# Fitting a minibinder to a NadR/Ttd14 AAA domain

This site asks a binder to bury hydrophobic side chains while accommodating acids, arginines and exposed backbone close by. The target is a NadR/Ttd14 AAA domain-containing protein from the Patescibacteria group, and the binder has 64 residues. All structures and outcomes here come from computation, not experiment.

Target sequence: MIKNNWYVITGAPCSGKSTILFLLKNKGYYVVEEAARVYIDQEMAKGRTLEEIRKNEYAFQKKVLQIKINNEKRLSKDKLIIFERGIPDSVAYYKLCGINKNVLLERSIKNCFYRKIFLFELLDYQIDYARTEDKERANHLEKLLEESYQYINAPVIKIPKMSIEKRLEIILSHIN

Starting binder: QEEIIDLIEAYARYILRRNRGSPKYREFERRLRRIMRDADRDREGALEKLEKLLDKIEPRFRLY

Modelled complex:
């Protein structure tokens, strides 16, 4: 029987997950970087601008989803892997694009195998938005991300607003 | 054990270097230097500011 040893770290942008993922990587954990960043880096290496890449958000999110699916097909399920966002994150981002149903996404969710999900809550000092609309969008996305994982057969552990050191300590205690 | 703030500074400088073409590059670099100057007096405040700065340097993390 294949042992499930995959963990997801997710949260709205600016929830502090990047800092924690860097620290985990520095401690020697195998981290799969956010598929959106991987896609952007690949496209910019071909000479595209960020504006061109993000012009059609739905097309962008479809490419991001495909990268996540390909990674999960190739990676060993018994290896301790920490994913920066998971396939269920695409449910939240599709909803932001106005897309509530997608056959590829629905099938991909059904096949997800995660041991635990760490859902980062927005940090108070990360909510320094220039506009009220940006704050509202971050809060909305946080809720959508939580909803996106409700059908995954794995514990969702909320990482509350706290110092970098305390957040790292909690995650390490769950990974062994 | 390596100090966590020094690790995060190193990461911030790596990300900043990757964004050298940004019109805000000089602003971000000045903010980073200012944060590190103040770190001895207010370590927790500096860590908070570093984390906030990291999220602003790499706009590719903004998916909205």
């Amino acid at each position: 029987m294949i042992k499930n040893n995959w963990y997801v770290i997710t949260g709205a942008p600016c929830s502090g997950k990047s800092t924690i993922l860097f620290l985990l990587k520095n401690k020697g954990y195998y981290v799969v970087e956010e598929a959106a960043r991987v896609y952007i880096d690949q496209e910019m290496a071909k000479g595209r601008t960020l504006e061109e890449i993000r012009k059609n958000e739905y097309a962008f999110q479809k490419k991001v989803l495909q990268i996540k699916i390909n990674n999960e097909k190739r990676l060993s399920k018994d290896k301790l892997i920490i994913f920066e966002r998971g396939i269920p994150d695409s449910v939240a981002y599709y909803k932001l694009c106005g897309i509530n149903k997608n056959v590829l996404l629905e099938r991909s969710i059904k096949n997800c195998f995660y041991r635990k999900i760490f859902l980062f809550e927005l940090l108070d000092y990360q909510i320094d938005y220039a506009r009220t609309e940006d704050k509202e969008r971050a809060n909305h996305l946080e809720k959508l991300l939580e909803e996106s994982y409700q059908y995954i057969n794995a514990p969702v552990i909320k990482i509350p607003k706290m110092s970098i050191e305390k957040r790292l300590e909690i995650i390490l205690s769950h990974i062994n | 054990q390596e100090e966590i703030i020094d690790l995060i500074e190193a990461y911030a400088r790596y990300i900043l270097r990757r964004n050298r073409g940004s019109p805000k590059y000089r602003e971000f670099e000045r903010r980073l230097r200012r944060i590190m100057r103040d770190a001895d007096r207010d370590r927790e405040g500096a860590l908070e500011k570093l984390e906030k700065l990291l999220d602003k340097i790499e706009p590719r993390f903004r998916l909205y």

At the outset, the binder's first helix lies against the target's Thr19, Phe22 and Leu23. Its third helix runs from the target's Ile164 past Gly16 toward Arg37, ending in a short tail. Each step mutates the incumbent, the best design so far.

## Step 1: Binder positions 15 and 56

The variant with arginine in place of Ile15 and glutamate in place of Lys56 is predicted to bind more strongly than the starting design. Neither original residue holds a steady contact. Arg15 now grazes the target's Ser18, and Glu56 sits near the target's Asp128, nominally a repulsion. The binder's Arg60 gains a backbone hydrogen bond to the target's Arg54, but the contacts offer little further explanation. Both mutations carry forward.

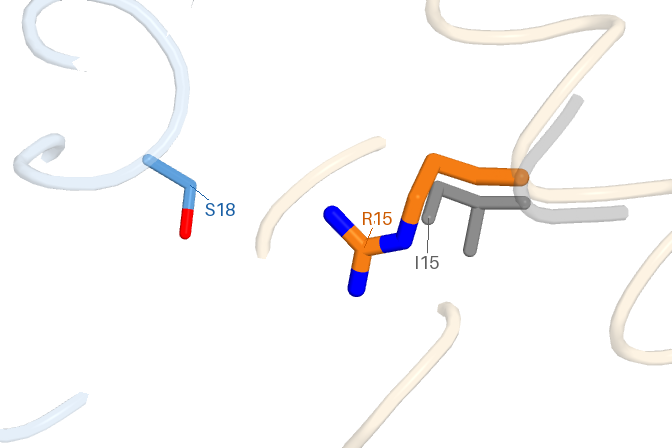
Arginine in place of Ile15 beside the target's Ser18, with the old side chain gray, the new one orange and target residues blue. Throughout, dashed lines are the polar contacts of just the one model drawn; the discussion ignores those that don't recur across predictions.

## Step 2: Binder positions 8 and 44

With methionine in place of Ile8 and leucine in place of Glu44, the modelled interface becomes weaker. On the target, Met8 keeps Thr19 but trades Leu23 for Ile164, while Leu44 removes an acid from beside Glu165. The binder shifts, and its Glu51 and Asp55 lose hold of the target's Gly16, which may outweigh the electrostatic relief. The incumbent stays.

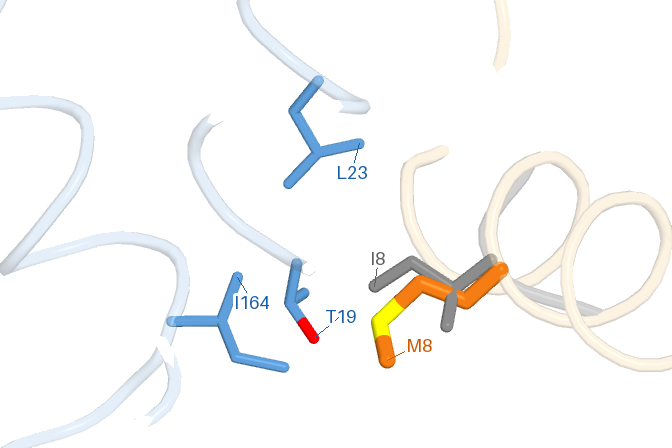
Methionine in place of Ile8, with the target's Thr19, Leu23 and Ile164.

## Step 3: Binder positions 63 and 64

Carrying glycine in place of Leu63 and arginine in place of Tyr64, the binder is expected to bind about as well as the incumbent. Both original tail residues only brush the target in this design. Gly63 makes no lasting contact and Arg64 skims the target's Arg54 and Tyr93, so there is probably little to lose. Neither is kept.

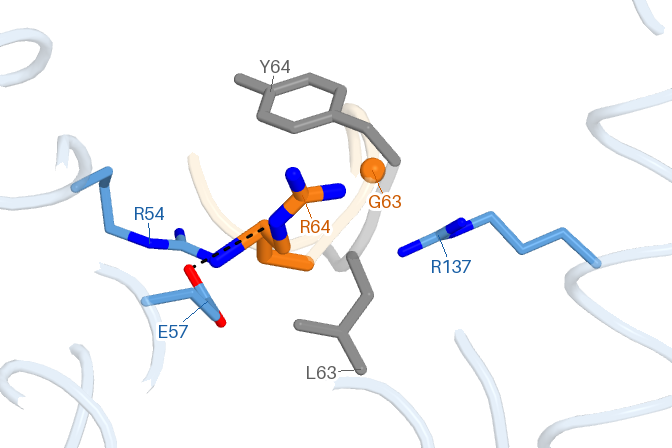
Glycine in place of Leu63 and arginine in place of Tyr64, with the old binder overlaid on the new pose, near the target's Arg54, Glu57 and Arg137.

## Step 4: Binder positions 7 and 8

Alanine in place of Leu7 and methionine in place of Ile8 make for a worse predicted binder. Leu7 rests against the target's Asn26, which alanine scarcely reaches. Met8 keeps the target's Thr19 and Leu23 and adds Ile164, yet the binder moves and its Glu51 again loses the target's Gly16. Methionine is a suspect in both displacements, though never tested alone. Both are dropped.

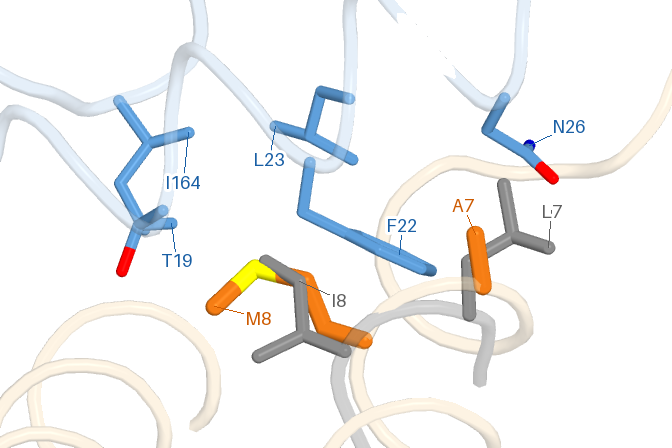
Alanine in place of Leu7 and methionine in place of Ile8, with the target's Thr19, Phe22, Leu23, Asn26 and Ile164.

## Step 5: Binder positions 11 and 62

With isoleucine in place of Tyr11 and lysine in place of Arg62, computed binding is greatly impaired. Ile11 still meets the target's Phe22, Lys62 loses arginine's faint contacts, and the binder's Ile8 leaves the target's Leu23. A branched side chain may be a poor substitute for a ring against Phe22, but the contacts hardly explain so large a fall. The incumbent stays.

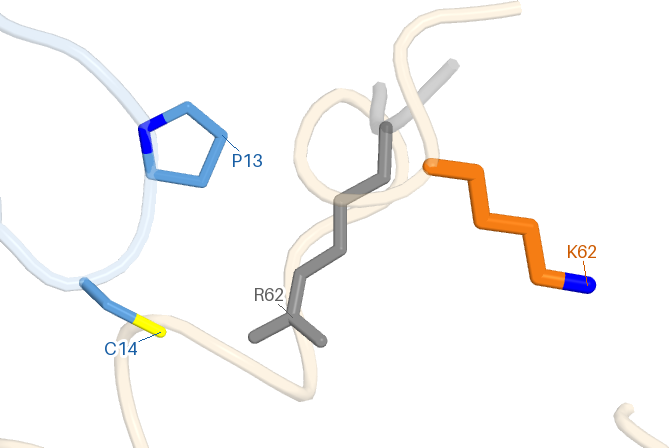
Lysine in place of Arg62, with the target's Pro13 and Cys14.

## Step 6: Binder positions 44 and 63

The variant with phenylalanine in place of Glu44 and arginine in place of Leu63 is a weaker predicted binder. Phe44 finds no partner. Arg63 loses leucine's light touch on the target's Tyr93 and Leu96 and stays near its Arg54, perhaps an uncomfortable neighbor for another cation. Again, removing the acid beside the target's Glu165 brings no net benefit. Neither is kept.

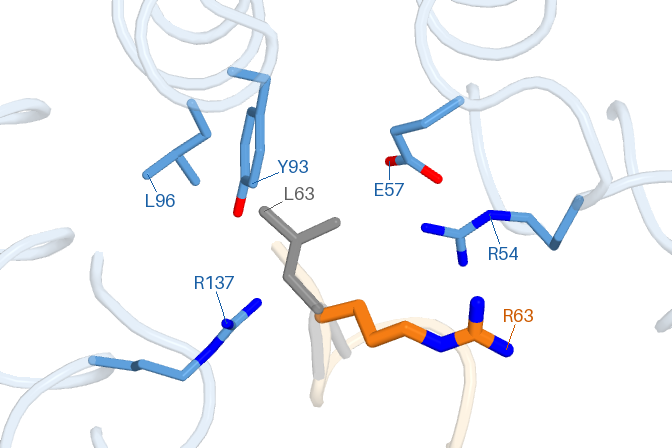
Arginine in place of Leu63, with the target's Arg54, Glu57, Tyr93, Leu96 and Arg137.

## Step 7: Binder positions 18 and 63

With histidine in place of Arg18 and methionine in place of Leu63, the modelled interface is about as strong as before. His18 gives up the salt bridge to the target's Asp41, and Met63, like leucine, makes only glancing contacts. The bridge seems dispensable here, unless its loss is offset, perhaps by the binder's Leu7 reaching the target's Phe22. The incumbent stays.

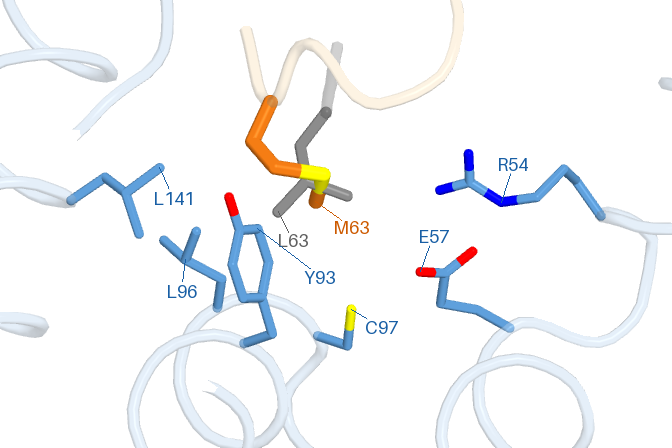
Methionine in place of Leu63, with the target's Arg54, Glu57, Tyr93, Leu96, Cys97 and Leu141.

## Step 8: Binder positions 11 and 59

Carrying phenylalanine in place of Tyr11 and leucine in place of Pro59, the binder is predicted to be stronger than the incumbent. Phe11 keeps a ring against the target's Phe22 and adds Ser18. Leu59 meets the target's Cys14 and Tyr129, where proline had no stable contact, and restores a backbone NH that should suit the third helix. The binder resettles, and either mutation could be responsible. Both carry forward.

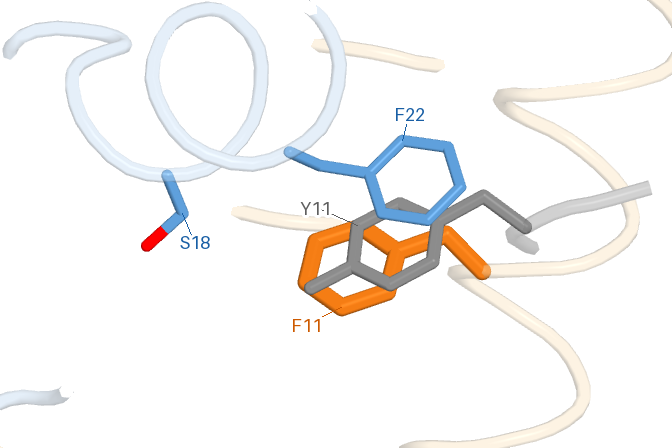
Phenylalanine in place of Tyr11, with the target's Ser18 and Phe22.

## Step 9: Binder position 63

Glycine in place of Leu63, now alone, leaves predicted binding essentially unchanged. A backbone hydrogen bond to the target's Arg37 goes, while the binder's Tyr64 settles against the target's Glu34, Ala36 and Phe60. The tail appears to exchange one set of contacts for an equivalent one. Leucine stays.

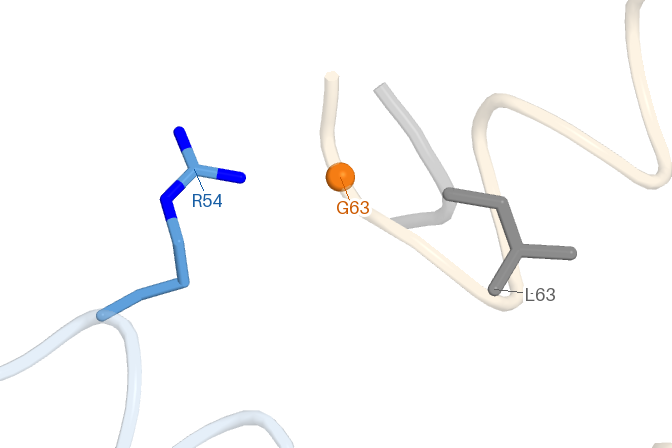
Glycine in place of Leu63, with the old binder overlaid on the new pose, near the target's Arg54.

## Step 10: Binder position 19

With histidine in place of Asn19, computed binding improves. Asparagine has no steady partner, whereas the histidine ring lies against the target's Met44. The binder's Arg18 also reaches that methionine, and its Arg17 forms a salt bridge with the target's Asp41. The gain plausibly comes from engaging this end of the first helix. His19 carries forward.

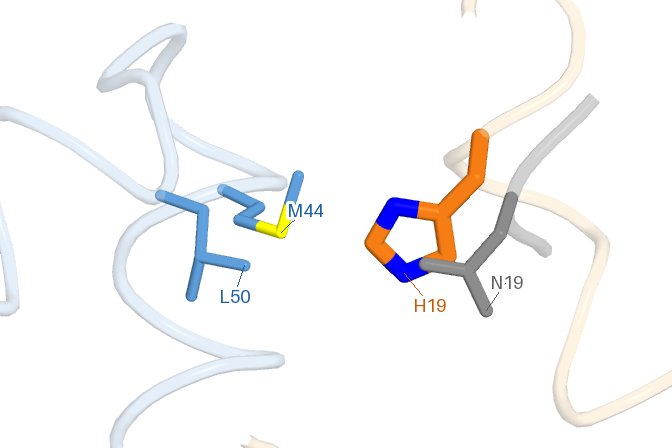
Histidine in place of Asn19, with the target's Met44 and Leu50.

## Step 11: Binder positions 18 and 62

The variant with lysine in place of Arg18 and tyrosine in place of Arg62 is predicted to be about level with the incumbent. Tyr62 gives up a salt bridge to the target's Glu57 but lies along its Arg37, Ile40 and Asp41, hydrogen bonding to that aspartate. Lys18 keeps its own bridge to Asp41, but both it and His19 leave the target's Met44. Gains and losses may cancel, and neither mutation is kept.

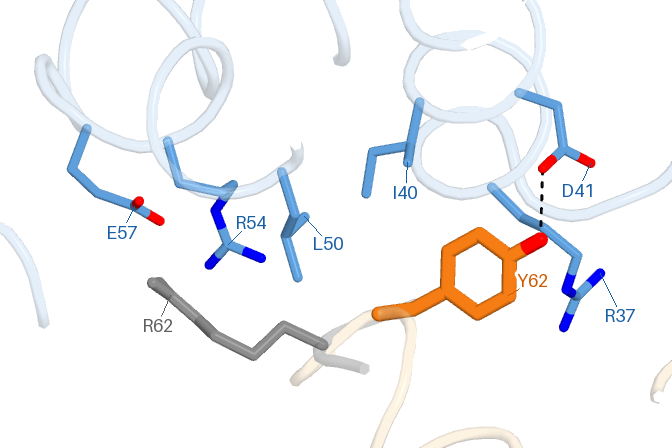
Tyrosine in place of Arg62, with the target's Arg37, Ile40, Asp41, Leu50, Arg54 and Glu57.

## Step 12: Binder positions 19 and 59

With serine in place of His19 and lysine in place of Leu59, the interface is expected to weaken. Serine cannot reach the target's Met44. Lys59 keeps the target's Cys14 but exchanges Tyr129 for a salt bridge to Asp134, which apparently does not repay the lost packing at the two positions. The incumbent stays.

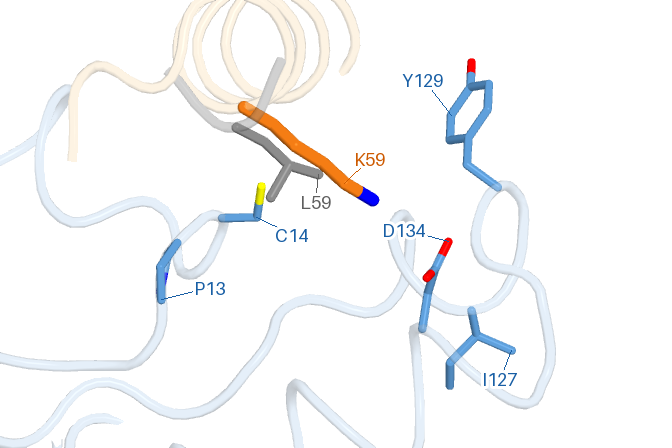
Lysine in place of Leu59, with the target's Pro13, Cys14, Ile127, Tyr129 and Asp134.

## Step 13: Binder position 54

Carrying glutamate in place of Leu54, the binder is weaker in the prediction. Leucine sits against the target's Ser18, whereas glutamate only grazes Thr19, and the binder's Leu7 and Ile8 slip off the target's Phe22. A carboxylate with no charged partner is probably costly here. Leucine stays.

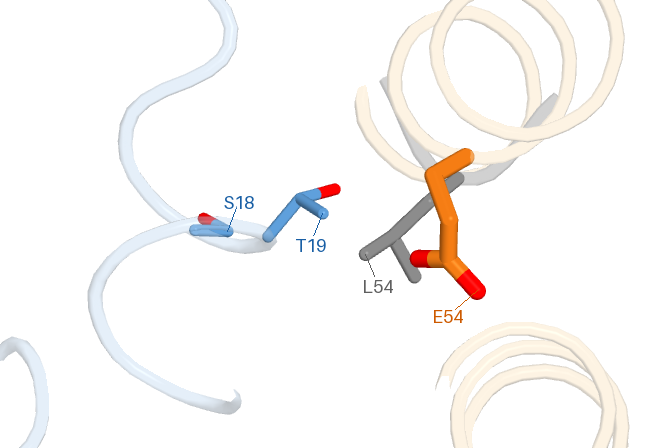
Glutamate in place of Leu54, with the target's Ser18 and Thr19.

## Step 14: Binder positions 62 and 63

Tyrosine in place of Arg62 and glycine in place of Leu63 make for a better predicted binder. Tyr62 again covers the target's Arg37, Ile40 and Asp41, and removes a positive charge from beside its Arg54. Gly63 surrenders leucine's contacts with Arg37 and Ile40, while the binder's Tyr64 gains the target's Glu34. Neither mutation brought a gain in earlier variants, so glycine may be making room for the tyrosines on either side. Both carry forward.

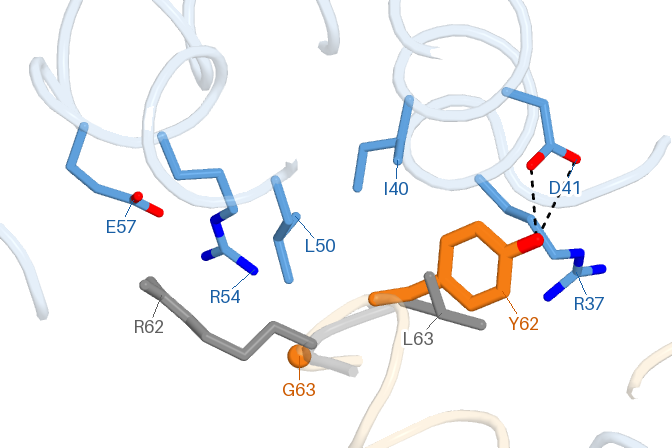
Tyrosine in place of Arg62 and glycine in place of Leu63, with the target's Arg37, Ile40, Asp41, Leu50, Arg54 and Glu57.

## Step 15: Binder positions 4 and 18

With leucine in place of Ile4 and lysine in place of Arg18, computed binding is about unchanged. Leu4 meets the target's Leu23 and Glu165 just as isoleucine does, and Lys18 preserves the salt bridge to the target's Asp41. Both positions seem to tolerate conservative changes. The incumbent stays.

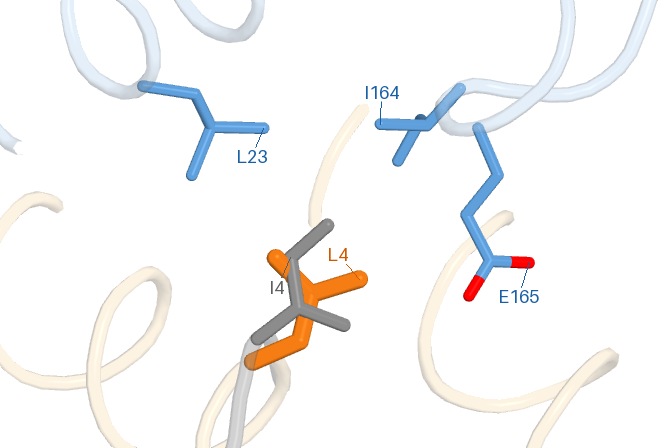
Leucine in place of Ile4, with the target's Leu23, Ile164 and Glu165.

## Step 16: Binder positions 15 and 56

The variant with leucine in place of Arg15 and leucine in place of Glu56 is predicted to bind more weakly. By now Arg15 forms a salt bridge with the target's Glu33 and lies along its Arg37, despite their shared charge. Leu15 loses the bridge and hardly reaches Arg37, which probably outweighs Leu56's new contact with the target's Asp128. Both are dropped.

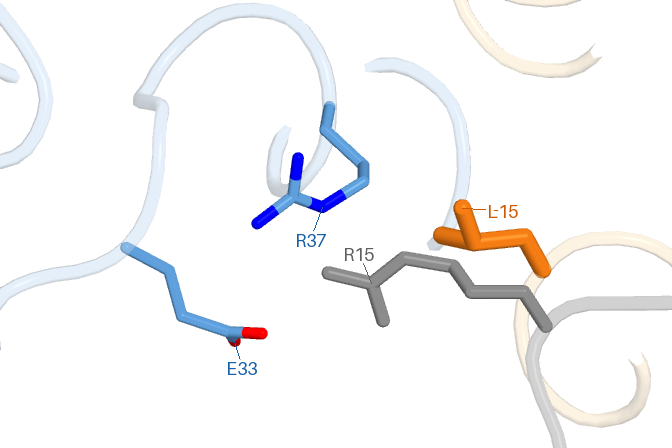
Leucine in place of Arg15, with the target's Glu33 and Arg37.

## Step 17: Binder positions 15 and 59

With tyrosine in place of Arg15 and histidine in place of Leu59, the modelled interface becomes weaker. Tyr15 lies against the target's Arg37 and hydrogen bonds to it, but loses the bridge to Glu33. His59 only brushes the target's Pro13 and Cys14, whereas leucine rests against its Asp134. Either loss could account for the result, and the incumbent stays.

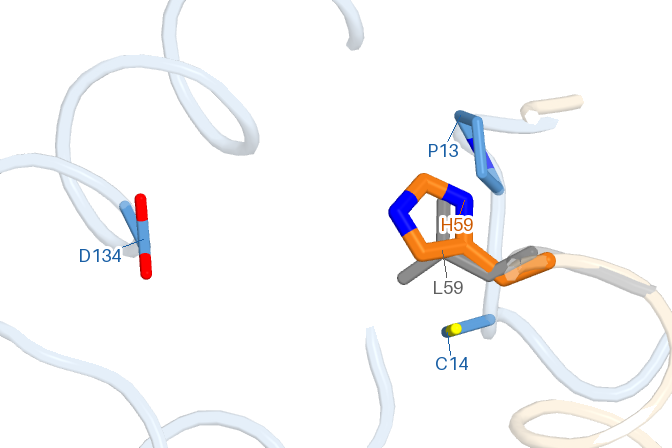
Histidine in place of Leu59, with the target's Pro13, Cys14 and Asp134.

## What this target wants

The best design is that of step 14, carrying Phe11, Arg15, His19, Glu56, Leu59, Tyr62 and Gly63. It is predicted to bind far better than the start, with a confidently modelled interface.

Final binder: QEEIIDLIEAFARYRLRRHRGSPKYREFERRLRRIMRDADRDREGALEKLEKLLDEIELRFYGY

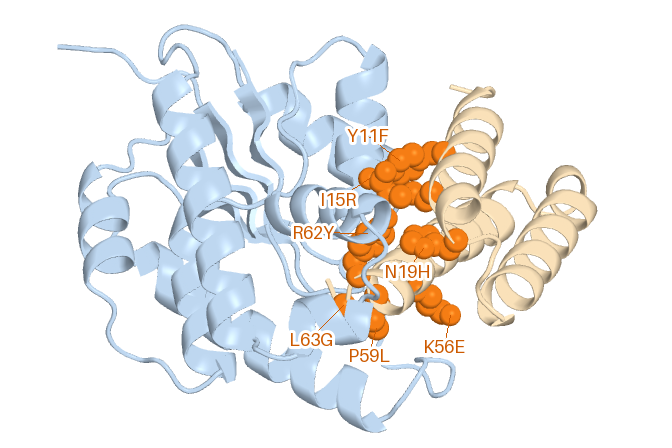
The final complex, with the target pale blue, the binder pale orange and side chains that differ from the start as orange spheres.

On the first helix, the predictions favor aliphatic residues at 4, 7 and 8 over the target's Thr19, Phe22 and Leu23, a ring at 11 against Phe22, and arginine at 15 for Glu33. Either arginine or lysine at 18 can reach the target's Asp41. Histidine is favored at 19, although its contact with the target's Met44 does not persist in the final model.

On the third helix, they favor leucine at 54 and 59. The binder's Leu47, Glu51 and Asp55, never mutated, hold the target's Ile164, Arg167 and Gly16 backbone, respectively. At the tail, Tyr62 with Gly63 is preferred, and Tyr64 nestles among the target's Glu34, Ala36, Phe60 and Tyr93, hydrogen bonding to Gln61.

The clearest thing to avoid is an acid at 54. On evidence from paired mutations only, the predictions also disfavor methionine at 8, hydrophobic residues at 44, losing the charge at 15, lysine or histidine at 59, and above all isoleucine at 11 combined with lysine at 62.